# Fitting a nanobody to a DUF1428 protein

A surface that mixes methionines and other nonpolar side chains with acids, a lysine and exposed backbone poses a chemical problem. A binder gains by covering the greasy parts, but each polar group it strips of water needs a new partner. Our target, a DUF1428 domain-containing protein from Rhodobacterales, presents such a site across helices, loops and strands.

Target sequence: MSYFQIAIIPVPTAQKEAYLRVSTGMAPFFKEFGALQVFEGWGAFVPPGEVTSLPMAVQLGPDETVVTSFIEWPDMASAEACMTAMETDERIAALGDMPFDGKRMIFGTFETLLKA

Starting nanobody: EVQLVESGGGVVQPGRSLRLSCAASGFKVNLHIMHWVRQAPGKGLEWIGNIYNSENIEYNPSLKSLVTISRDDSTNTLYLQMNSLRAEDTAIYYCARGPFVLFGGYEDDDEILSWGKGTLVTVSS

The predicted pose of the binder on its target:
């Protein structure tokens, strides 16, 4: 039984390259902690919604794009260890500032119910 | 071990400027929300501002025109620039470490994980 983490992030559209650089630097770190899959998605079609939506959930600004980060883990302990280690890791710090407002990022961990 | 050591305090004449430093160890300042807070004699804590990154700096509205927060990641140091100092700016100034910057919605942004020892600024003629 695996788990996966999803983040939904409001990233300034002009910062796409910066986002890719940071996420490229972070991916080996996730793999060291046992991540089974890592991918990052740049919003292609993200409806604005009426009652709720991904843009509403992250308070998306006019010059921002909705980004998703997906990380699959073999167990919760691996995911938790990675999250904790990231907070003080010098390699993560060396990537510089995250090119987005971390306060509006939303995040969750899910038990895998189906993988086809 | 996490440590925050403020410096640059002292006696200064009204109208002058002063820059305080906060040397951090045991963690990297760009990975955490960092705060400046002060406490005037006989008063409670007054929040000055915080920095998430170079593009996201927030200030107490009553102090915004008088202070600037900055950070030097290469020296792991937080700064507070204060201008046009007045007698009411006399206080102990603290830097403080907040939560990890990537988990803002996951943790309380006002939570303080670590405090510095403080540095005294006295504004007097």

All structures and binding effects here come from computational prediction and assessment of the interface, not from measurement. Residues are numbered sequentially along each chain, without an antibody numbering scheme. Each mutant is compared with the parent sequence, meaning the best design so far.

## L31K

Leu31, in the binder's CDR1, rests against target Thr88, Ile92 and Ala93. With lysine in its place, predicted affinity is far lower. The mutant cannot be placed reliably on the target, so its contacts are unknown. A likely cause is the cost of putting a charge where leucine fits a largely nonpolar patch.

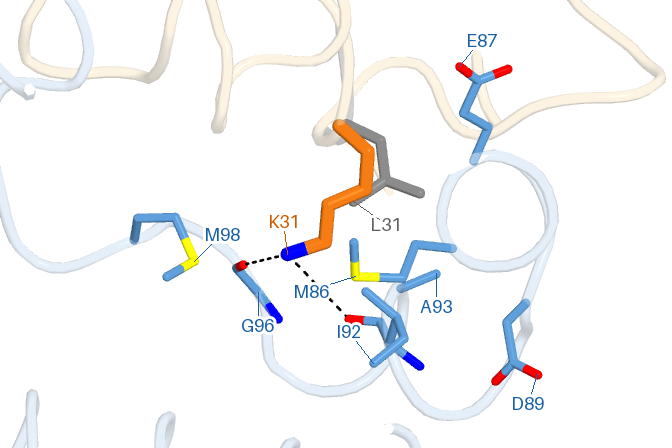
L31K is shown with the old side chain in gray, the new one in orange, and target Met86, Glu87, Asp89, Ile92, Ala93, Gly96 and Met98 in blue. These views use one predicted model apiece and draw its polar contacts as dashes; the text counts only contacts that most of the models share.

## F100V

The binder's Phe100, in CDR3, lies against target Met86 and Glu87. The valine mutant is predicted to bind more weakly. Val100 reaches only Glu87, and although binder Leu102 now meets Met86 and binder Lys28 pairs with target Glu90, these gains apparently do not replace the broad surface of the ring.

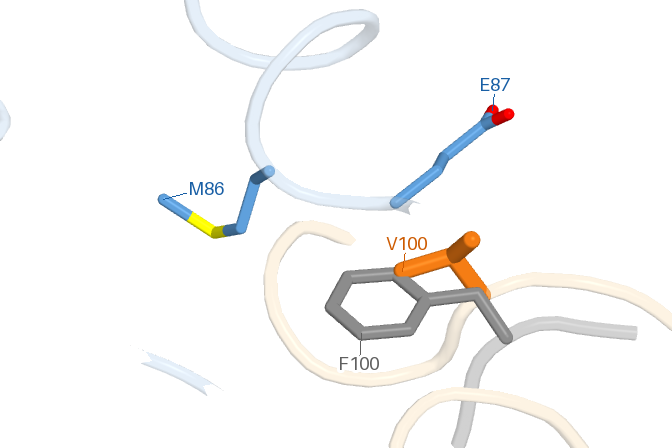
F100V is shown beside target Met86 and Glu87.

## G105Y

Gly105 in CDR3, which only grazes target Met105, becomes tyrosine. Predicted affinity is essentially unchanged, and the parent sequence stays. The ring finds no lasting partner on the target, which probably explains why the added bulk brings nothing.

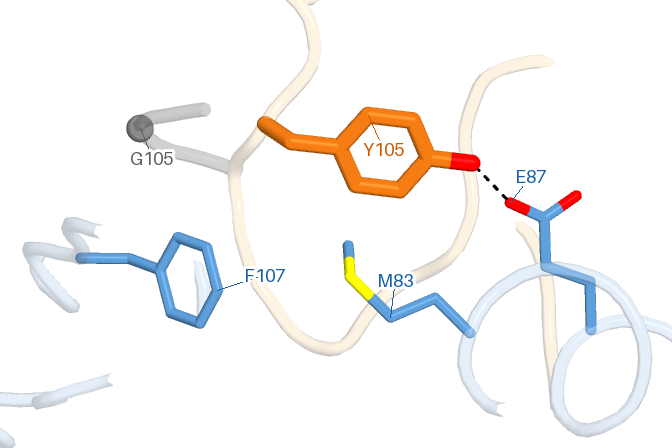
G105Y is shown with target Met83, Glu87 and Phe107, with the old binder laid onto the new pose.

## H32N and V101M

His32 in CDR1 hydrogen-bonds to the backbone of target Glu87, while Val101 in CDR3 just brushes target Gly102. Changing them to asparagine and methionine leaves predicted binding about the same, and neither mutation is kept.

Met101 reaches target Met98, but Asn32 makes no steady contact and binder Leu31 loses touch with target Thr88. Gains and losses may cancel, though the pair cannot tell us what each mutation does alone.

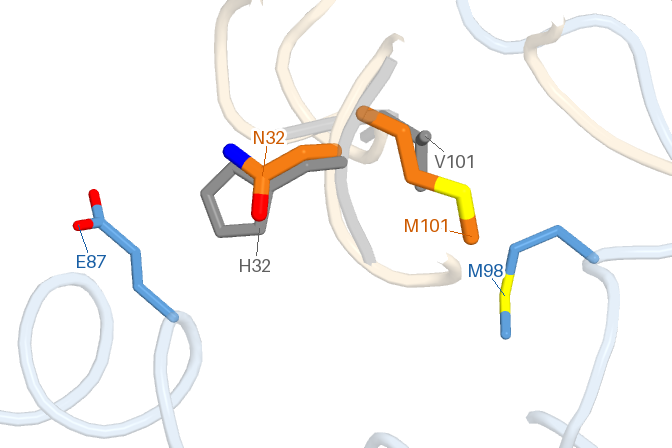
V101M and H32N are shown with target Glu87 and Met98.

## N53R and F100N

Asn53 in CDR2, which sits against target Asp97, becomes arginine, and binder Phe100, against target Met86 and Glu87, becomes asparagine. This mutant is expected to be a much weaker binder, and no dependable complex emerges. Loss of the ring, crowding by the arginine or both could be responsible.

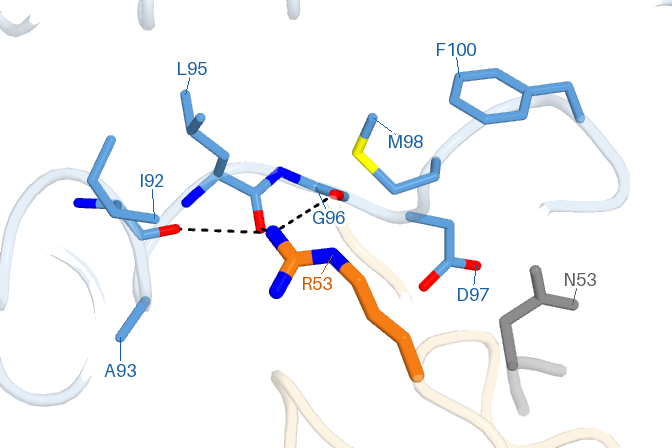
N53R is shown among target Ile92, Ala93, Leu95, Gly96, Asp97, Met98 and Phe100.

## N30M and Y52K

Methionine replaces Asn30 in CDR1, which hydrogen-bonds to the backbone of target Ala93, and lysine replaces Tyr52 in CDR2, which leans on target Lys103. Together they are predicted to diminish binding greatly, leaving the binder's position uncertain. Methionine cannot reproduce the amide's hydrogen bond, and the two lysines may repel, but the effects cannot be separated.

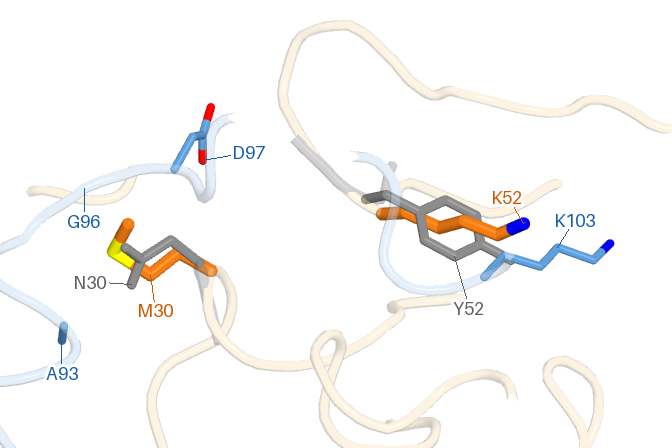
N30M and Y52K are shown with target Ala93, Gly96, Asp97 and Lys103.

## E107Y

Glu107 in CDR3 lies close to another acid, target Glu87. The tyrosine mutant is predicted to bind about as tightly as the parent sequence and is not carried forward. Tyr107 replaces the repulsion with a hydrogen bond to Glu87, which looks favorable, so the contacts alone do not explain the result.

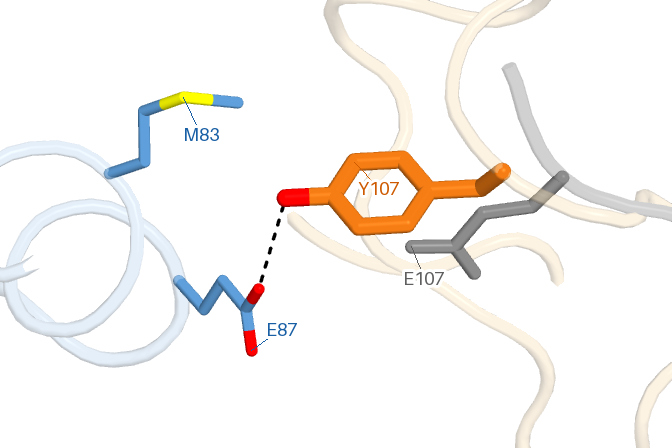
E107Y is shown beside target Met83 and Glu87.

## N30F

Binder Asn30, the hydrogen-bond partner of the target's Ala93 backbone, now changes alone to phenylalanine. Predicted affinity is much lower, with no trustworthy arrangement of the two proteins. The ring lacks the amide's hydrogen-bonding groups and may also be too large to sit so near the target's main chain.

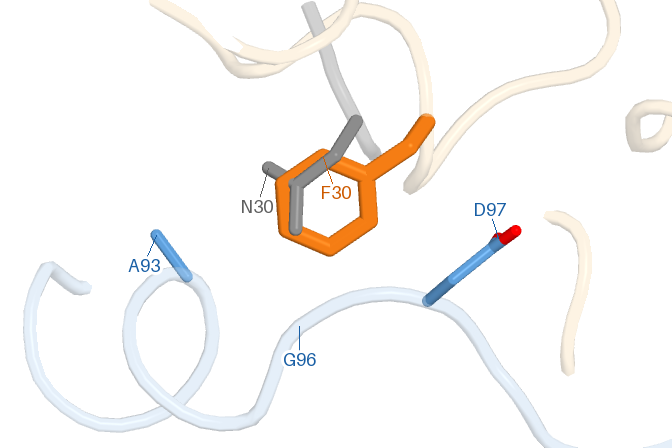
N30F is shown with target Ala93, Gly96 and Asp97.

## G105A

Alanine adds a methyl group at binder Gly105, which lightly touches target Met105. No real change in binding is predicted, and glycine stays. The contact remains marginal. Since a small and a large replacement are both neutral, a side chain here seems to contribute little in this parent sequence.

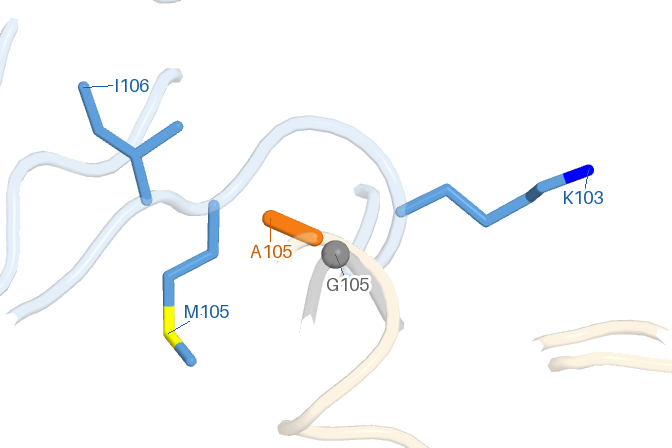
G105A is shown with target Lys103, Met105 and Ile106.

## F100R

Arginine replaces the binder's Phe100, whose ring covers target Met86 and Glu87. The mutation is predicted to diminish binding.

Arg100 forms a salt bridge with Glu87 and touches target Met83, but gives up Met86. In CDR1, Lys28 gains contacts with target Glu87, Thr88 and Glu90, while Leu31 loses Thr88 and His32 loses its hydrogen bond. New charge pairs apparently do not repay the disturbed packing.

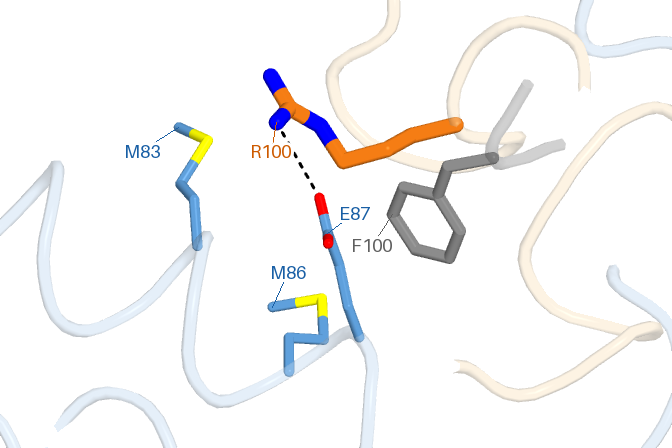
F100R is shown with target Met83, Met86 and Glu87.

## N53K

Binder Asn53, next to target Asp97, becomes lysine. The mutant is predicted to bind far more weakly, and its contacts cannot be assigned with confidence. Opposite charges need a suitable geometry to pair, and Asp97 already has a partner in the binder's framework Arg71. A long cation may simply not fit, which would also agree with the double mutant containing N53R.

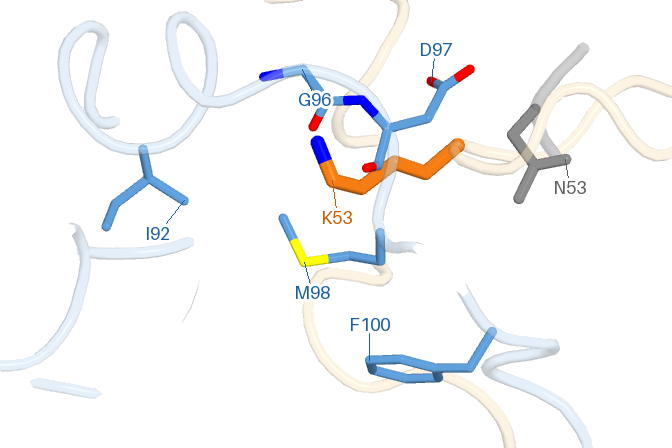
N53K is laid onto the earlier design's pose, with target Ile92, Gly96, Asp97, Met98 and Phe100.

## N30S

Serine, which is polar but shorter, replaces binder Asn30 at the backbone of target Ala93. This mutant is expected to be a weaker binder. Ser30 only skims Ala93, without the hydrogen bond, and binder His32 also loses its bond to target Glu87. Bulk cannot explain this loss, so the substitutions at position 30 together suggest a need for asparagine's reach and hydrogen bonding.

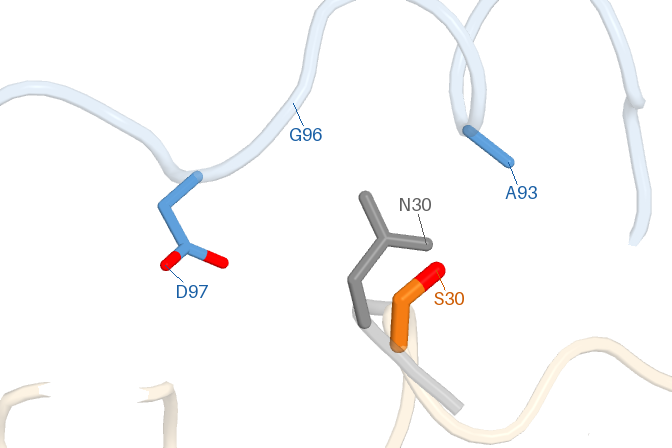
N30S is shown with target Ala93, Gly96 and Asp97.

## N30F and F103M

Phenylalanine again replaces binder Asn30 at target Ala93, while Phe103 in CDR3, which contacts target Met83 and Met86, becomes methionine. Predicted affinity is far lower, and the complex is too uncertain to interpret. N30F alone produces a large predicted loss, so we learn only that F103M does not rescue it.

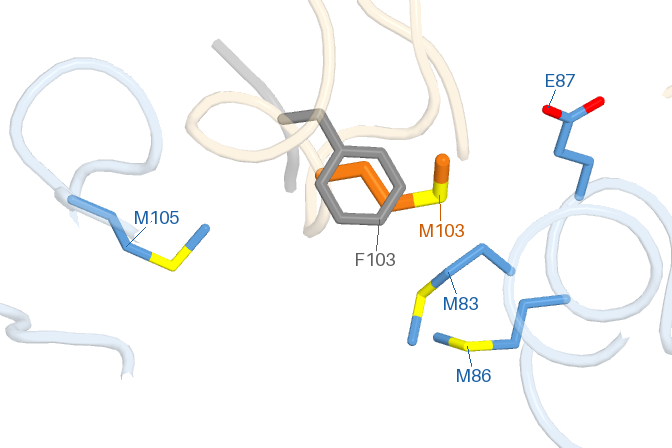
F103M is shown with target Met83, Met86, Glu87 and Met105.

## F100K

Lysine takes the place of binder Phe100 over target Met86 and Glu87. The change is predicted to diminish binding severely, and no reliable placement is found. Valine, arginine and lysine all fall short of phenylalanine, suggesting that nonpolar coverage of Met86 matters more than a charge to match Glu87.

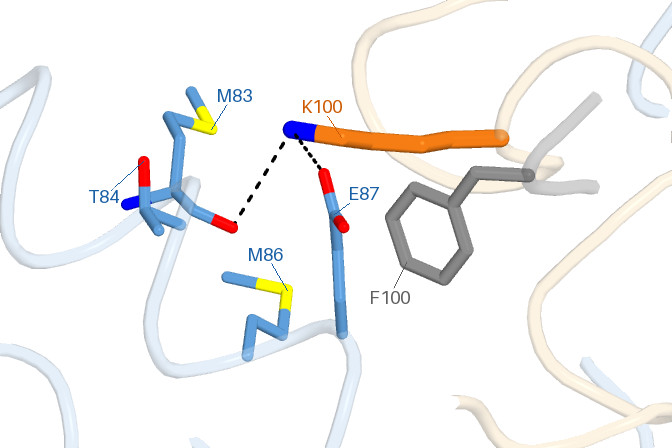
F100K is shown with target Met83, Thr84, Met86 and Glu87.

## K28Y

Lys28 in CDR1 lies along target Glu90 and Ala93. With tyrosine there, the nanobody is predicted to bind more tightly, and this mutant becomes the parent sequence.

Tyr28 keeps both contacts and extends over target Thr88 and Asp89. A flat, fairly rigid ring probably covers this stretch better than a flexible lysine, and gives up less freedom of motion in doing so.

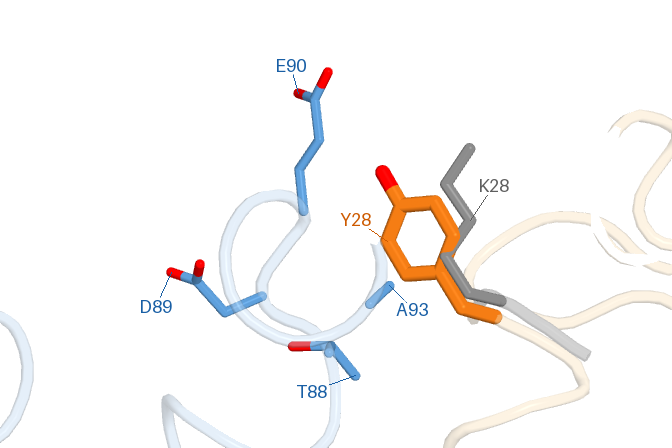
K28Y is shown with target Thr88, Asp89, Glu90 and Ala93.

## G104S

In the parent sequence carrying K28Y, Gly104 of CDR3 makes only glancing contact with target Gly102 and Met105. Serine here is predicted to boost binding and is carried forward.

Binder Ser104 and Phe103 both gain main-chain hydrogen bonds with the backbone of target Gly102. Phe103 also reaches target Ala7, and binder Leu102 meets target Met105, although binder Glu58 loses its salt bridge to target Lys103. Because the new bonds use the backbone, serine may act by restricting a flexible loop to a shape that fits.

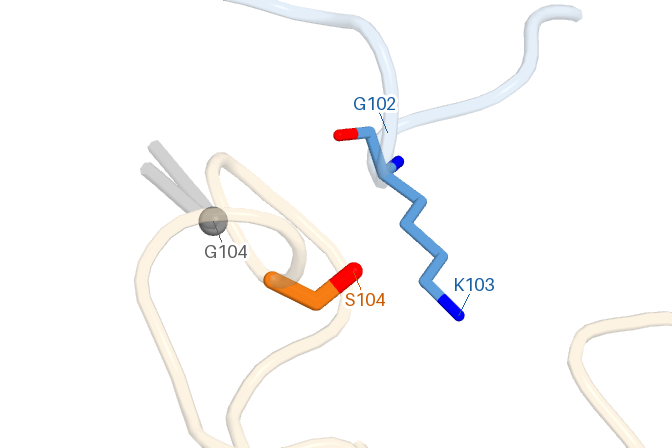
G104S is shown beside target Gly102 and Lys103.

## Y52R and S54K

With K28Y and G104S in place, binder Tyr52 rests on target Gly102 and hydrogen-bonds to its backbone, while the backbone of binder Ser54 bonds to target Asp97. These CDR2 residues become arginine and lysine, respectively. Predicted affinity is higher, and both mutations are kept.

Arg52 forms a salt bridge with target Asp101 and lies against target Lys103 despite their like charges. Lys54 retains the backbone bond to Asp97. Nearby, binder Asn53 gains a hydrogen bond to the backbone of target Phe100, and binder Asn56 meets Asp101. Added positive charge plausibly suits this acidic loop, but neither mutation can take the credit alone.

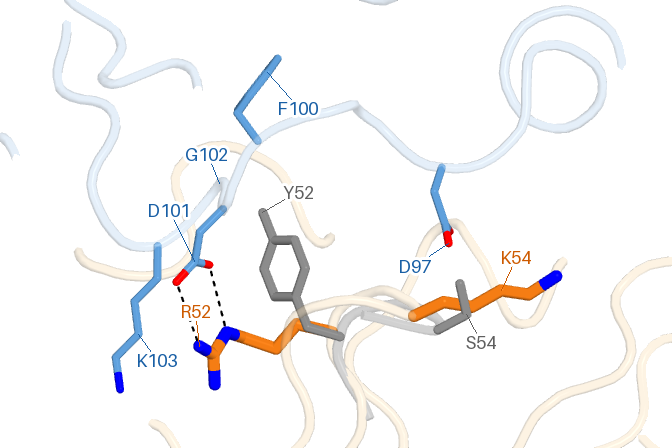
Y52R and S54K are shown with target Asp97, Phe100, Asp101, Gly102 and Lys103.

## K28Y, Y52R, S54K and G104S together

The best design overall carries these four mutations. It is predicted to bind far more tightly than the starting nanobody, and its interface is modelled with confidence.

Final sequence: EVQLVESGGGVVQPGRSLRLSCAASGFYVNLHIMHWVRQAPGKGLEWIGNIRNKENIEYNPSLKSLVTISRDDSTNTLYLQMNSLRAEDTAIYYCARGPFVLFSGYEDDDEILSWGKGTLVTVSS

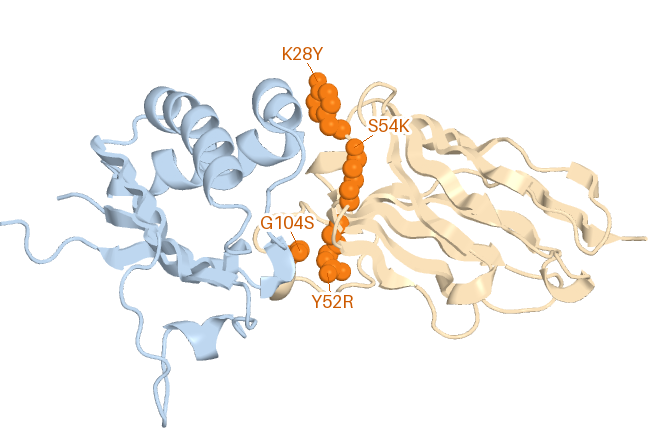
The whole final complex is shown with the target in pale blue, the binder in pale orange and the side chains that differ from the start as orange spheres.

## What this target wants from a binder

In CDR1, the predictions favor close packing and backbone hydrogen bonds along the target from Glu87 to Ala93. That means a broad tyrosine at position 28, asparagine at 30 and a nonpolar leucine at 31. His32 adds a bond to the Glu87 backbone, though its importance is not isolated.

In CDR2, they favor Arg52 and Lys54 as a pair, facing the target loop that carries Asp97 and Asp101, with a compact, neutral Asn53 between them. Framework Arg71 supplies a salt bridge to Asp97.

In CDR3, they favor phenylalanine at 100 and serine at 104. In the final model, binder Leu102 covers target Met98, Phe100 and Met105, and binder Phe103 covers target Ala7, Met83, Met105 and Phe107. The binder's main chain from 103 to 105 bonds to that of target Gly102 and Lys103. Binder Tyr106 lies along target Ile106 and Phe107, and binder Asp109 pairs with Lys103. The roles of Leu102, Phe103, Tyr106 and Asp109 rest on modelled contacts, since none is mutated alone.

The predictions argue against lysine at binder positions 31, 53 and 100, against replacing Asn30 with either a bulky nonpolar or a shorter residue, and against trading the ring at 100 for a small or charged side chain. The substitutions tried at 105 and 107 offer no predicted gain. A nearby acid on the target is therefore not enough reason to add a positive charge: first ask what packing or hydrogen bond the existing residue provides.